User: The target is a bacterial cupin type-2 domain-containing protein.

Target sequence: MKTITTLLLSLFSLLVYSQEFVGEFNKVRPDSAFENIHIHQISTNPNSTTFAIWVKNKVKIHKHVNHVEHIYITQGEGRFQLGSTTYHIEPGDLIIVPEDTWHGVSVTSDVPLRVISIQTPEFNGIDRIFKD

Starting binder: DEKALEELQKELEEVKEKAPPKFAKVAEKYFKKNVELYRQRIEEAGGNDEELKKRMLKEIRQFLNNIKEENKKQQ

This is the structural model for those sequences.
């Protein structure tokens, strides 16, 4: 009886990890009203931090000295500056921002830009330098 | 120049003394990378670019301010 209980707790822990988060990104919504940028943290651990980000107007040029950022566009359109080059971006586009690379975006669509942003390693809220 | 970096390093040490150990370790790691990048960029520019030095010091100052702000949030 106790051995079975211990096994069930161990199995429950494994099931929770394997199914801890399975979600439809298109159903993720901003937590509150916002004027320009809303950032929602989906998950975080020592290896990475995952955000859902909505942008209505623009994100000022900035960089992450100690992080690589992967950005996947799920909604909206814009002009994305990466280093010295500007790209048109739209749903389905993937952007890889290397460490220490200036980047920013201006939204051109009526709907907000919505992205999945993955920072590697864990994002602790300090690795953001604005160009200004 | 080196004096400005020493002052920033002293401020970092003061912040680290009051921060959680894990956060302090990450902050120090990132600060060191910023300083290394500063020195590399100045050397690549020949050591004479005063506007670059000023801009890089401003970036390091901004990073230190981010550390201070984030440490307050974790209090």
């Amino acid at each position: 009886m106790k051995t079975i209980t211990t096994l069930l707790l161990s199995l429950f822990s494994l099931l929770v990890y394997s199914q801890e988060f399975v979600g439809e990104f298109n159903k993720v919504r901003p937590d509150s009203a916002f004027e320009n940028i809303h950032i929602h943290q989906i998950s975080t651990n020592p290896n990475s931090t995952t955000f859902a980000i909505w942008v209505k107007n623009k994100v000022k040029i900035h960089k992450h000295v100690n992080h690589v950022e992967h950005i996947y566009i799920t909604q909206g359109e814009g002009r994305f500056q990466l280093g010295s080059t500007t790209y048109h971006i739209e749903p389905g586009d993937l952007i890889i921002v290397p460490e220490d690379t200036w980047h920013g975006v201006s939204v051109t669509s009526d709907v907000p830009l919505r992205v999945i942003s993955i920072q590697t390693p864990e994002f602790n809220g300090i690795d953001r330098i604005f160009k200004d | 120049d080196e004096k400005a970096l020493e002052e920033l390093q002293k401020e970092l040490e003061e912040v680290k003394e009051k921060a959680p150990p894990k956060f302090a370790k990450v902050a120090e790691k990132y600060f060191k990378k910023n300083v290394e990048l500063y020195r590399q960029r100045i050397e690549e520019a020949g050591g004479n670019d005063e506007e670059l030095k000023k801009r890089m010091l401003k970036e390091i100052r901004q990073f230190l301010n981010n550390i201070k702000e984030e440490n307050k949030k974790q209090q």

None of these binders has been made or tested, so every structure and binding effect is a prediction.

The first step makes the binder replacements E59F, Q62I and E70D. E59 forms a salt bridge with target K63 and touches W102 and I129; Q62 touches target I129 and F130, hydrogen-bonding to the latter's backbone; E70 rests on target I126. What happens?

Model: Computed binding goes down sharply, and no reliable bound arrangement emerges. Losing the salt bridge and hydrogen bond may contribute. The starting binder remains the incumbent, the design each step builds on.

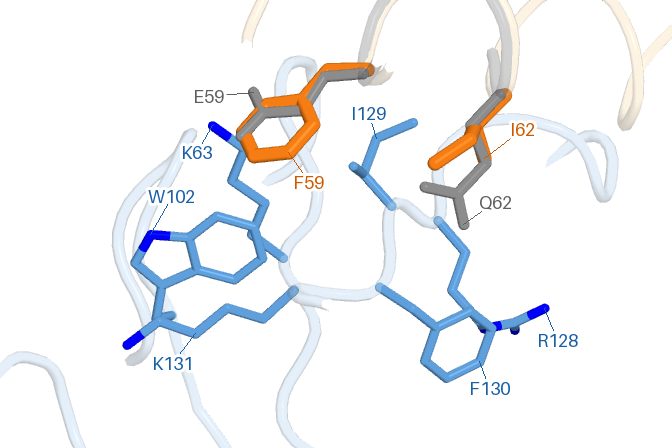
E59F and Q62I overlaid on the earlier pose near target K63, I129 and F130, with old side chains gray, new ones orange and target residues blue. The close-ups each come from a single predicted structure, whose polar contacts are dashed; the description keeps to bonds found in a majority of the models.

User: Next come Y30I, R41K and N66F. Y30 contacts target N66, H67 and I126; R41 pairs with target D100, near K63; the binder's own N66 hydrogen-bonds to the target backbone at I126 and R128.

Model: Computed binding falls steeply, leaving the binder's placement uncertain. One possible cause is that phenylalanine cannot make the amide's hydrogen bonds.

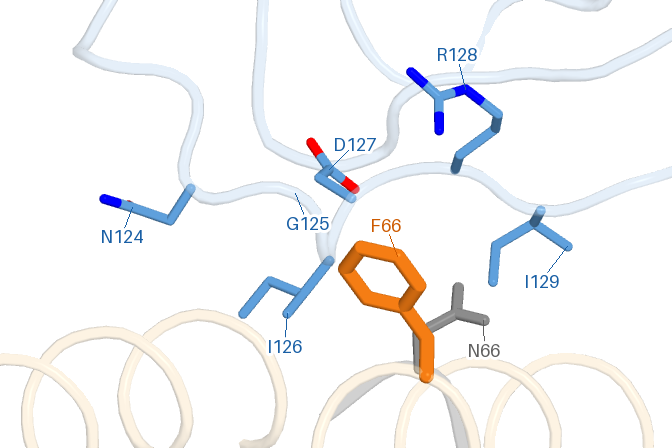
N66F overlaid on the earlier pose, beside target I126 and R128.

User: What about I67D alone? I67 lies against target I126.

Model: It sends computed binding far down, with no dependable pose. A carboxylate probably pays heavily for shedding water beside a hydrophobic side chain.

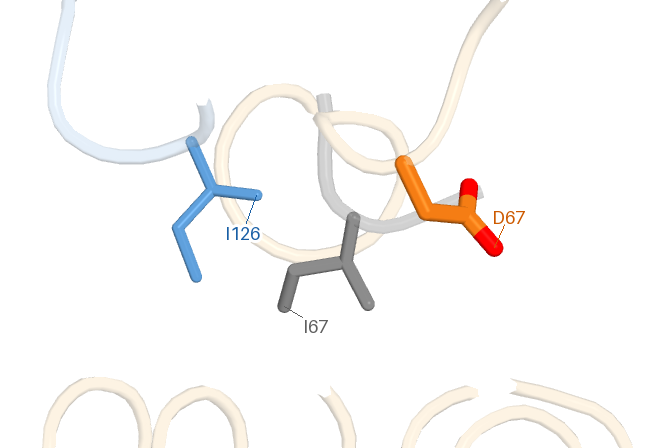
I67D overlaid on the earlier pose, beside target I126.

User: And A27R, E59D and I67K? A27 grazes target I126, I67 presses against it, and E59 pairs with target K63.

Model: The drop in computed binding is large, and the complex is unresolved. Charges beside target I126 or the shorter acid's reach could be responsible.

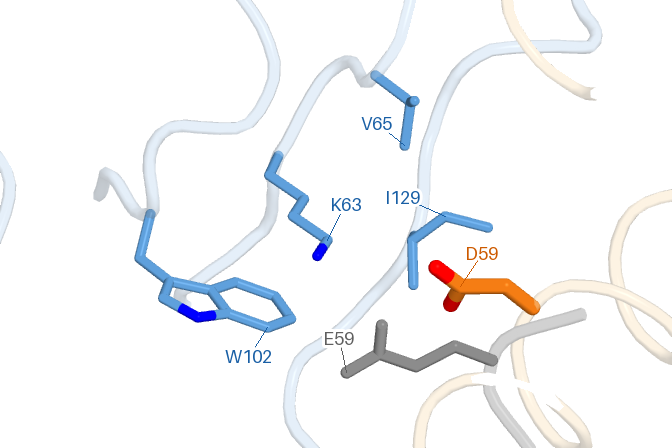
E59D overlaid on the earlier pose, near target K63, W102 and I129.

User: Now F23W, N34A and E59L, where the old residues meet target I126, V65 and K63, respectively.

Model: Computed binding goes down a long way. With no trustworthy pose the cause is unclear, though leucine cannot keep the salt bridge.

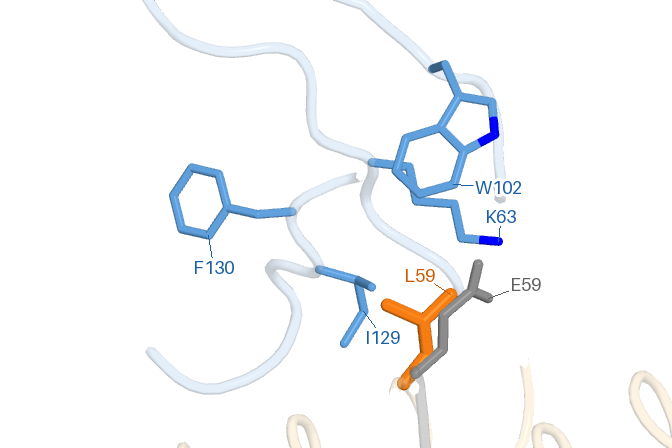
E59L overlaid on the earlier pose, near target K63, W102 and I129.

User: How do F23L, E59D and F63R fare? Both phenylalanines touch target I126, F63 also reaches target I129, and E59 pairs with target K63.

Model: They lower computed binding greatly, and the binder has no clear placement. Arginine may be a poor partner for those two isoleucines.

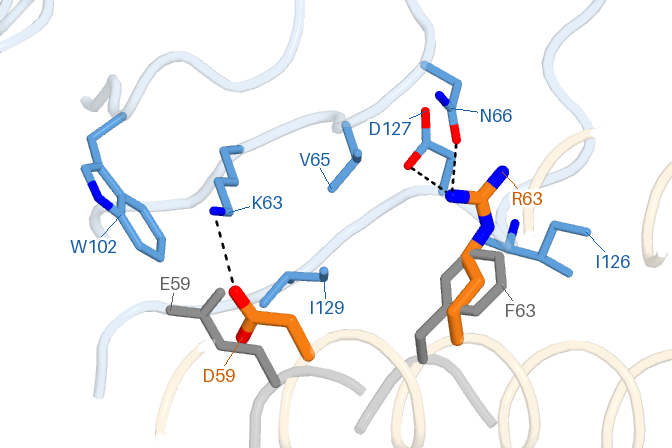
F63R and E59D with target K63, I126 and I129.

User: Consider A27M, N34D and E59V. A27 skims target I126, N34 rests on target V65, and E59 pairs with target K63.

Model: Computed binding plunges, with no settled pose. Adding charge beside target V65 while removing a salt bridge could explain it.

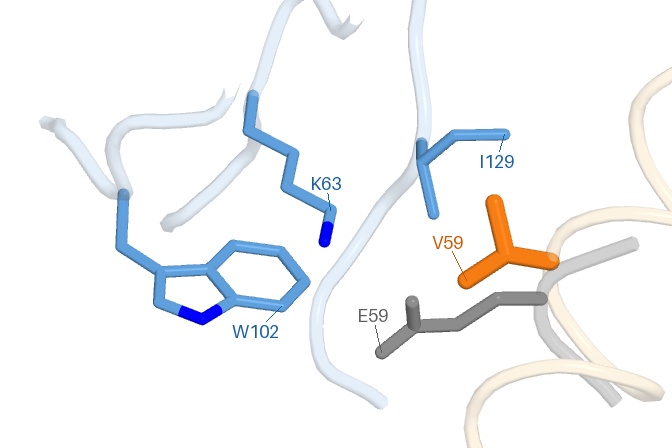
E59V overlaid on the earlier pose, near target K63, W102 and I129.

User: What of Y30R, E59Q and F63H? Both rings contact target I126, while E59 offsets the charge of target K63.

Model: Again computed binding is far lower and the geometry uncertain. Target I126 plausibly loses nonpolar cover, and glutamine offers target K63 no charge.

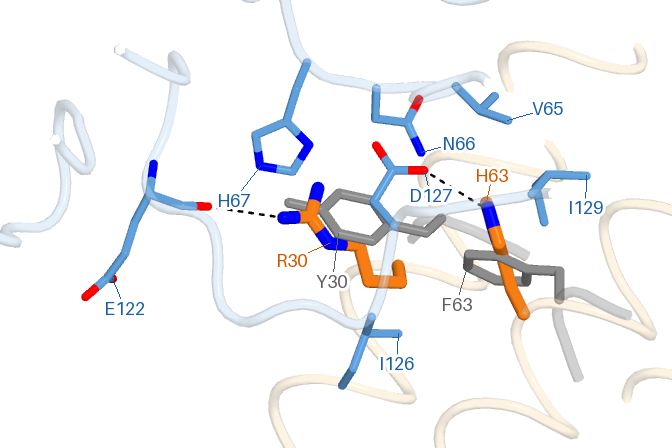
Y30R and F63H with target N66, H67, I126 and I129.

User: The next step is N34Y alone. N34 sits against target V65.

Model: Computed binding goes up strongly, making this the incumbent. Y34 still touches target V65, reaches I129 and hydrogen-bonds to D127. Binder Y30 gains contact with target D127 and a backbone hydrogen bond to target N66, although binder E59 loses target W102 and binder F63 loses target I129. The ring probably helps by spanning two nonpolar side chains while its hydroxyl finds a polar partner.

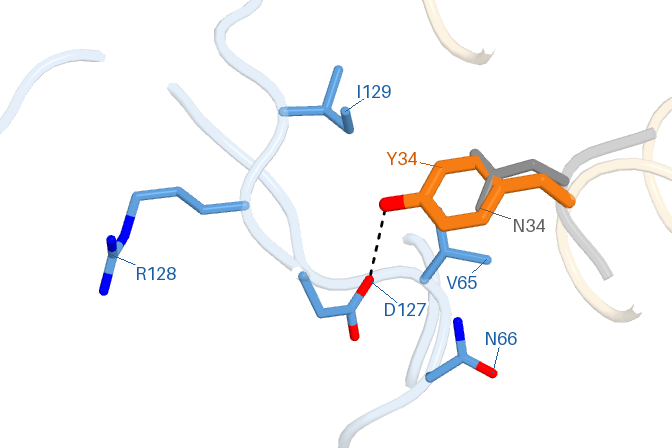
N34Y with target V65, D127 and I129.

User: With Y34 carried forward, what do V26K, K33E and E59N do? V26 brushes target N124; K33 and E59 form salt bridges with target E99 and K63.

Model: They take computed binding down steeply, without a reliable pose. Both bridges are presumably lost, and binder E33 may repel target E99.

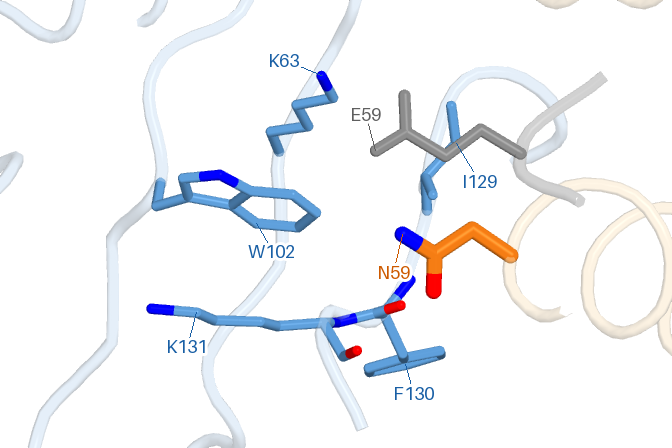
E59N with target K63, W102 and I129.

User: And F23W, A27G and R41G? F23 leans on target I126, A27 just reaches it, and R41 pairs with target D100.

Model: Computed binding drops heavily, and no convincing complex appears. Two glycines could loosen the second helix, besides removing a salt bridge.

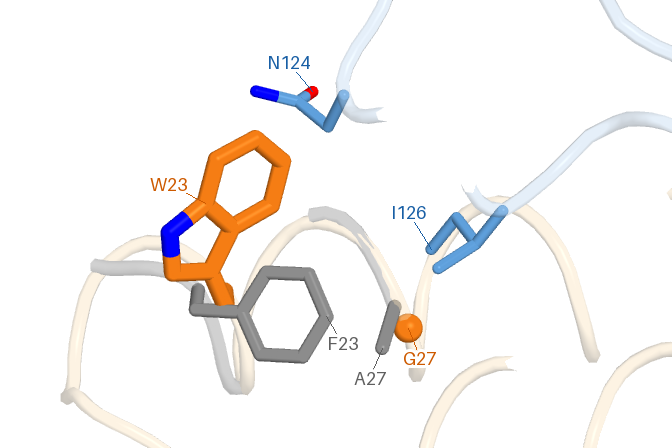
F23W and A27G overlaid on the earlier pose, near target N124 and I126.

User: Next are E59I, F63Q and E70V. E59 meets target K63 and I129; F63 and E70 touch target I126.

Model: Computed binding goes far down. I59 keeps target I129 but loses the salt bridge, Q63 hydrogen-bonds to the backbone of target I126, and V70 touches target G125 and I126. Binder Y30 also loses hydrogen bonds to target N66 and E122, and binder K33 its bridge to target E99. These losses seem to outweigh the gains.

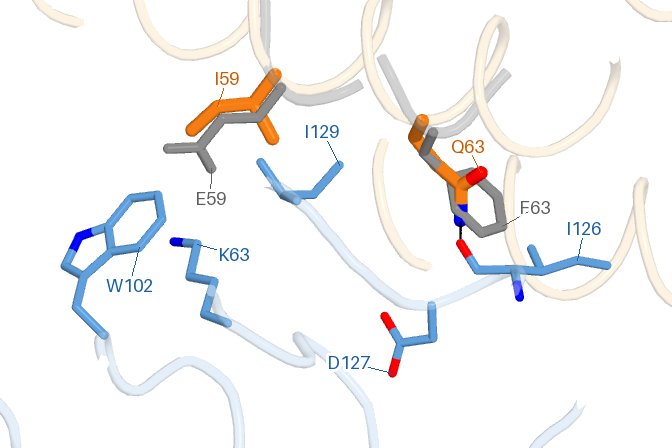
F63Q and E59I with target K63, I126 and I129.

User: What about F23W, K29P and R41P? F23 contacts target I126, K29 grazes target N66, and R41 pairs with target D100.

Model: Computed binding goes down. W23 lies against target E122, F123 and N124, and binder K22 gains a bridge to target E122. However, neither proline holds a target contact, and binder Y30 loses hydrogen bonds. The prolines likely distort the second helix.

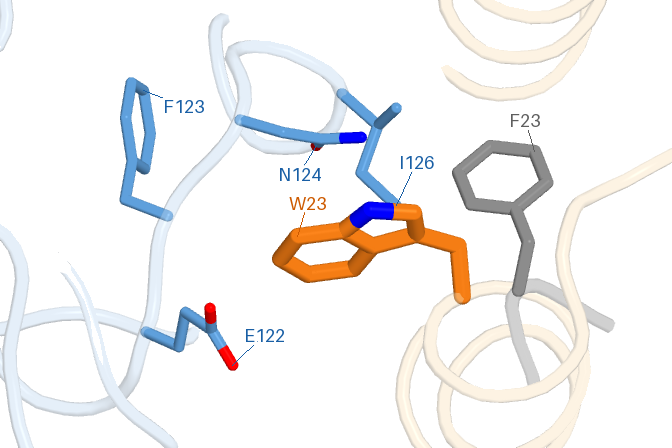
F23W with target E122, F123, N124 and I126.

User: Now R41Y, F63I and I67A. R41 bridges to target D100, while F63 and I67 rest on target I126.

Model: A large fall in computed binding follows. I63 and A67 still touch target I126, but Y41 has no steady partner. Binder K33 also loses its bridge and Y30 some hydrogen bonds, suggesting that the remaining packing cannot compensate for lost polar contacts.

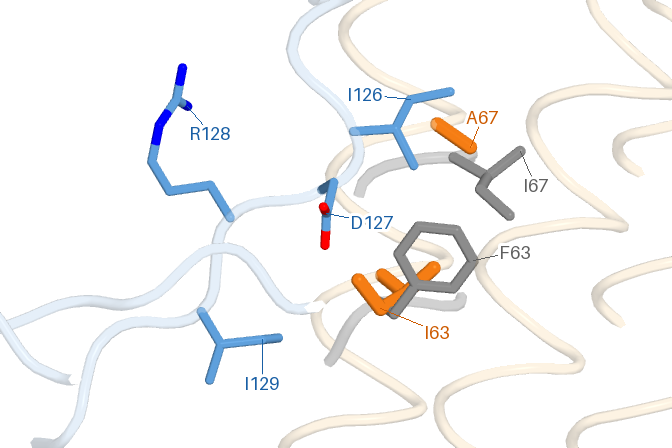
F63I and I67A with target I126 and I129.

User: How about E13N, L37V and I67V? E13, in the first helix, has no lasting target contact; L37 brushes target V65 and D100; I67 touches target I126.

Model: Computed binding goes up, and all three join the incumbent. The valines keep the same partners and N13 gains none, so the contacts do not explain the rise.

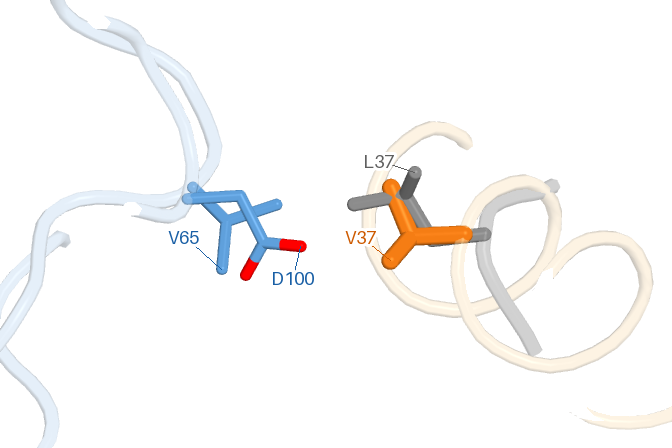
L37V with target V65 and D100.

User: Then Y30Q, Y34R and R41E? Y30 hydrogen-bonds to target N66, H67 and E122; Y34 meets target V65, D127 and I129; R41 pairs with target D100.

Model: Down goes computed binding, by a wide margin, with no credible pose. Losing the Y34 ring and placing an acid near target D100 are both plausible causes.

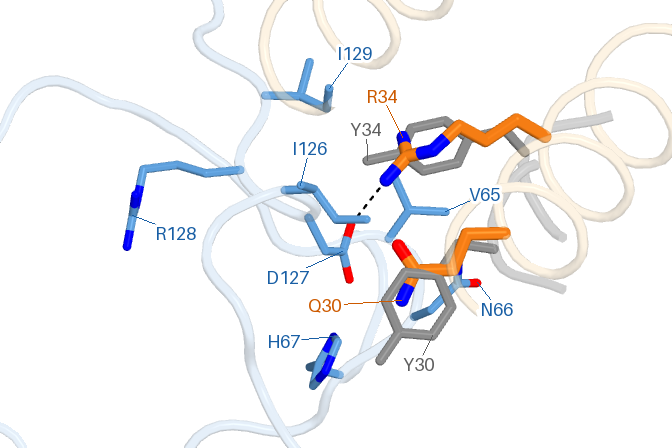
Y30Q and Y34R with target V65, N66, H67, D127 and I129.

User: What follows from E17A, K29R and Y30D? E17 has no steady target partner, K29 skims target N66, and Y30 lies against target N66, H67, I126 and D127.

Model: Computed binding rises, giving a new incumbent. R29 touches target P121 and hydrogen-bonds to H67 and the E122 backbone. D30 hydrogen-bonds to target N66, despite the like charge of target D127 nearby. A17 makes no stable contact, while binder Y34 and V37 settle against target D127 and V65, respectively. Arginine appears to inherit bonds the tyrosine made, though no replacement can be credited alone.

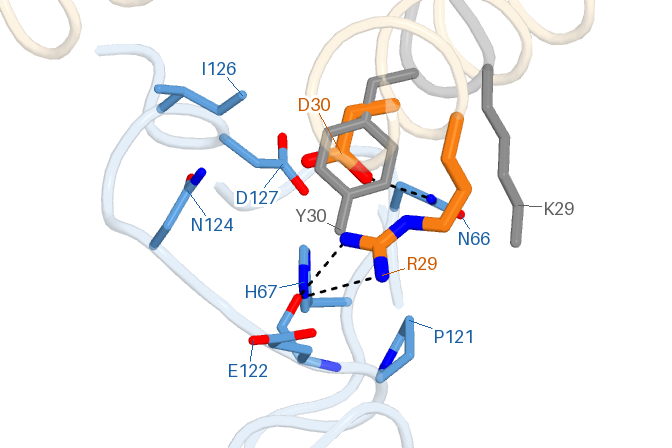
Y30D and K29R with target N66, H67, P121, E122 and D127.

User: And D30N, K33T and N66W? D30 bonds to target N66, K33 pairs with target E99, and binder N66 holds the target backbone at I126 and R128.

Model: Computed binding sinks a long way, and placement becomes uncertain. Threonine cannot keep the salt bridge, and tryptophan may be too bulky for the amide's site.

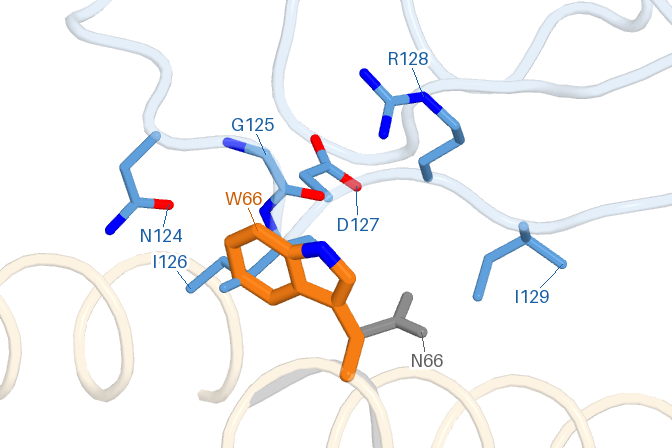
N66W overlaid on the earlier pose, near target I126 and R128.

User: What does Q62N do? Q62 touches target I129 and hydrogen-bonds to the backbone of target F130.

Model: Computed binding stays about level, so the incumbent keeps Q62. The shorter N62 only grazes target I129 and loses the hydrogen bond, which suggests that bond contributes little.

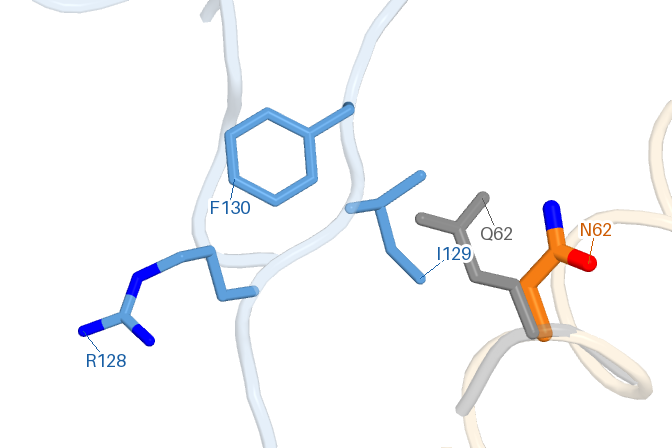
Q62N with target R128, I129 and F130.

User: Which design is best overall, and what does this target want?

Model: The best carries E13N, E17A, K29R, Y30D, N34Y, L37V and I67V. Its computed binding is far above the start, and its interface is confidently predicted.

Final sequence: DEKALEELQKELNEVKAKAPPKFAKVAERDFKKYVEVYRQRIEEAGGNDEELKKRMLKEIRQFLNNVKEENKKQQ

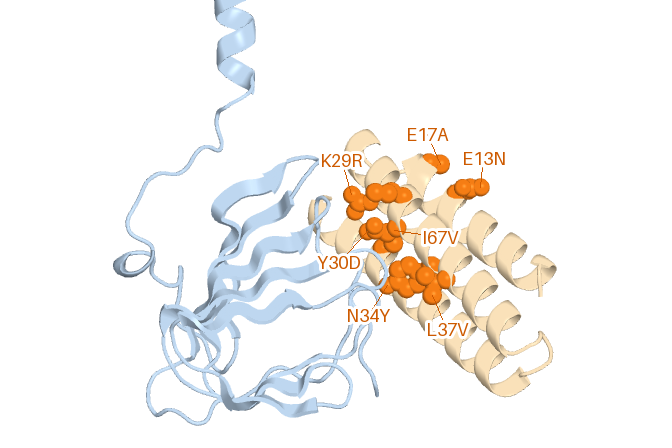
The whole final complex, with the target pale blue, the binder pale orange and side chains that differ from the start as orange spheres.

The predictions favor a binder whose second and third helices cover the nonpolar loop residues V65, I126 and I129 of the target. The clearest gain is tyrosine at binder position 34, which combines packing with a hydrogen bond to target D127. Binder F23, F63 and V67 give target I126 hydrophobic surroundings, and binder V37 meets target V65.

Around that core, the favored design pairs binder K22, K33, R41 and E59 with target E122, E99, D100 and K63, respectively. It keeps a small amide at binder 66 for the target backbone, and uses binder R29 and D30 together to hydrogen-bond with target H67 and N66. Most of these preferences are inferred from combined replacements, while binder 62 tolerates a shorter amide on its own.

The predictions argue against an acid at binder 67 and, less directly, against polar residues at 63, bulky rings at 66, broken salt bridges, and glycine or proline within the second helix.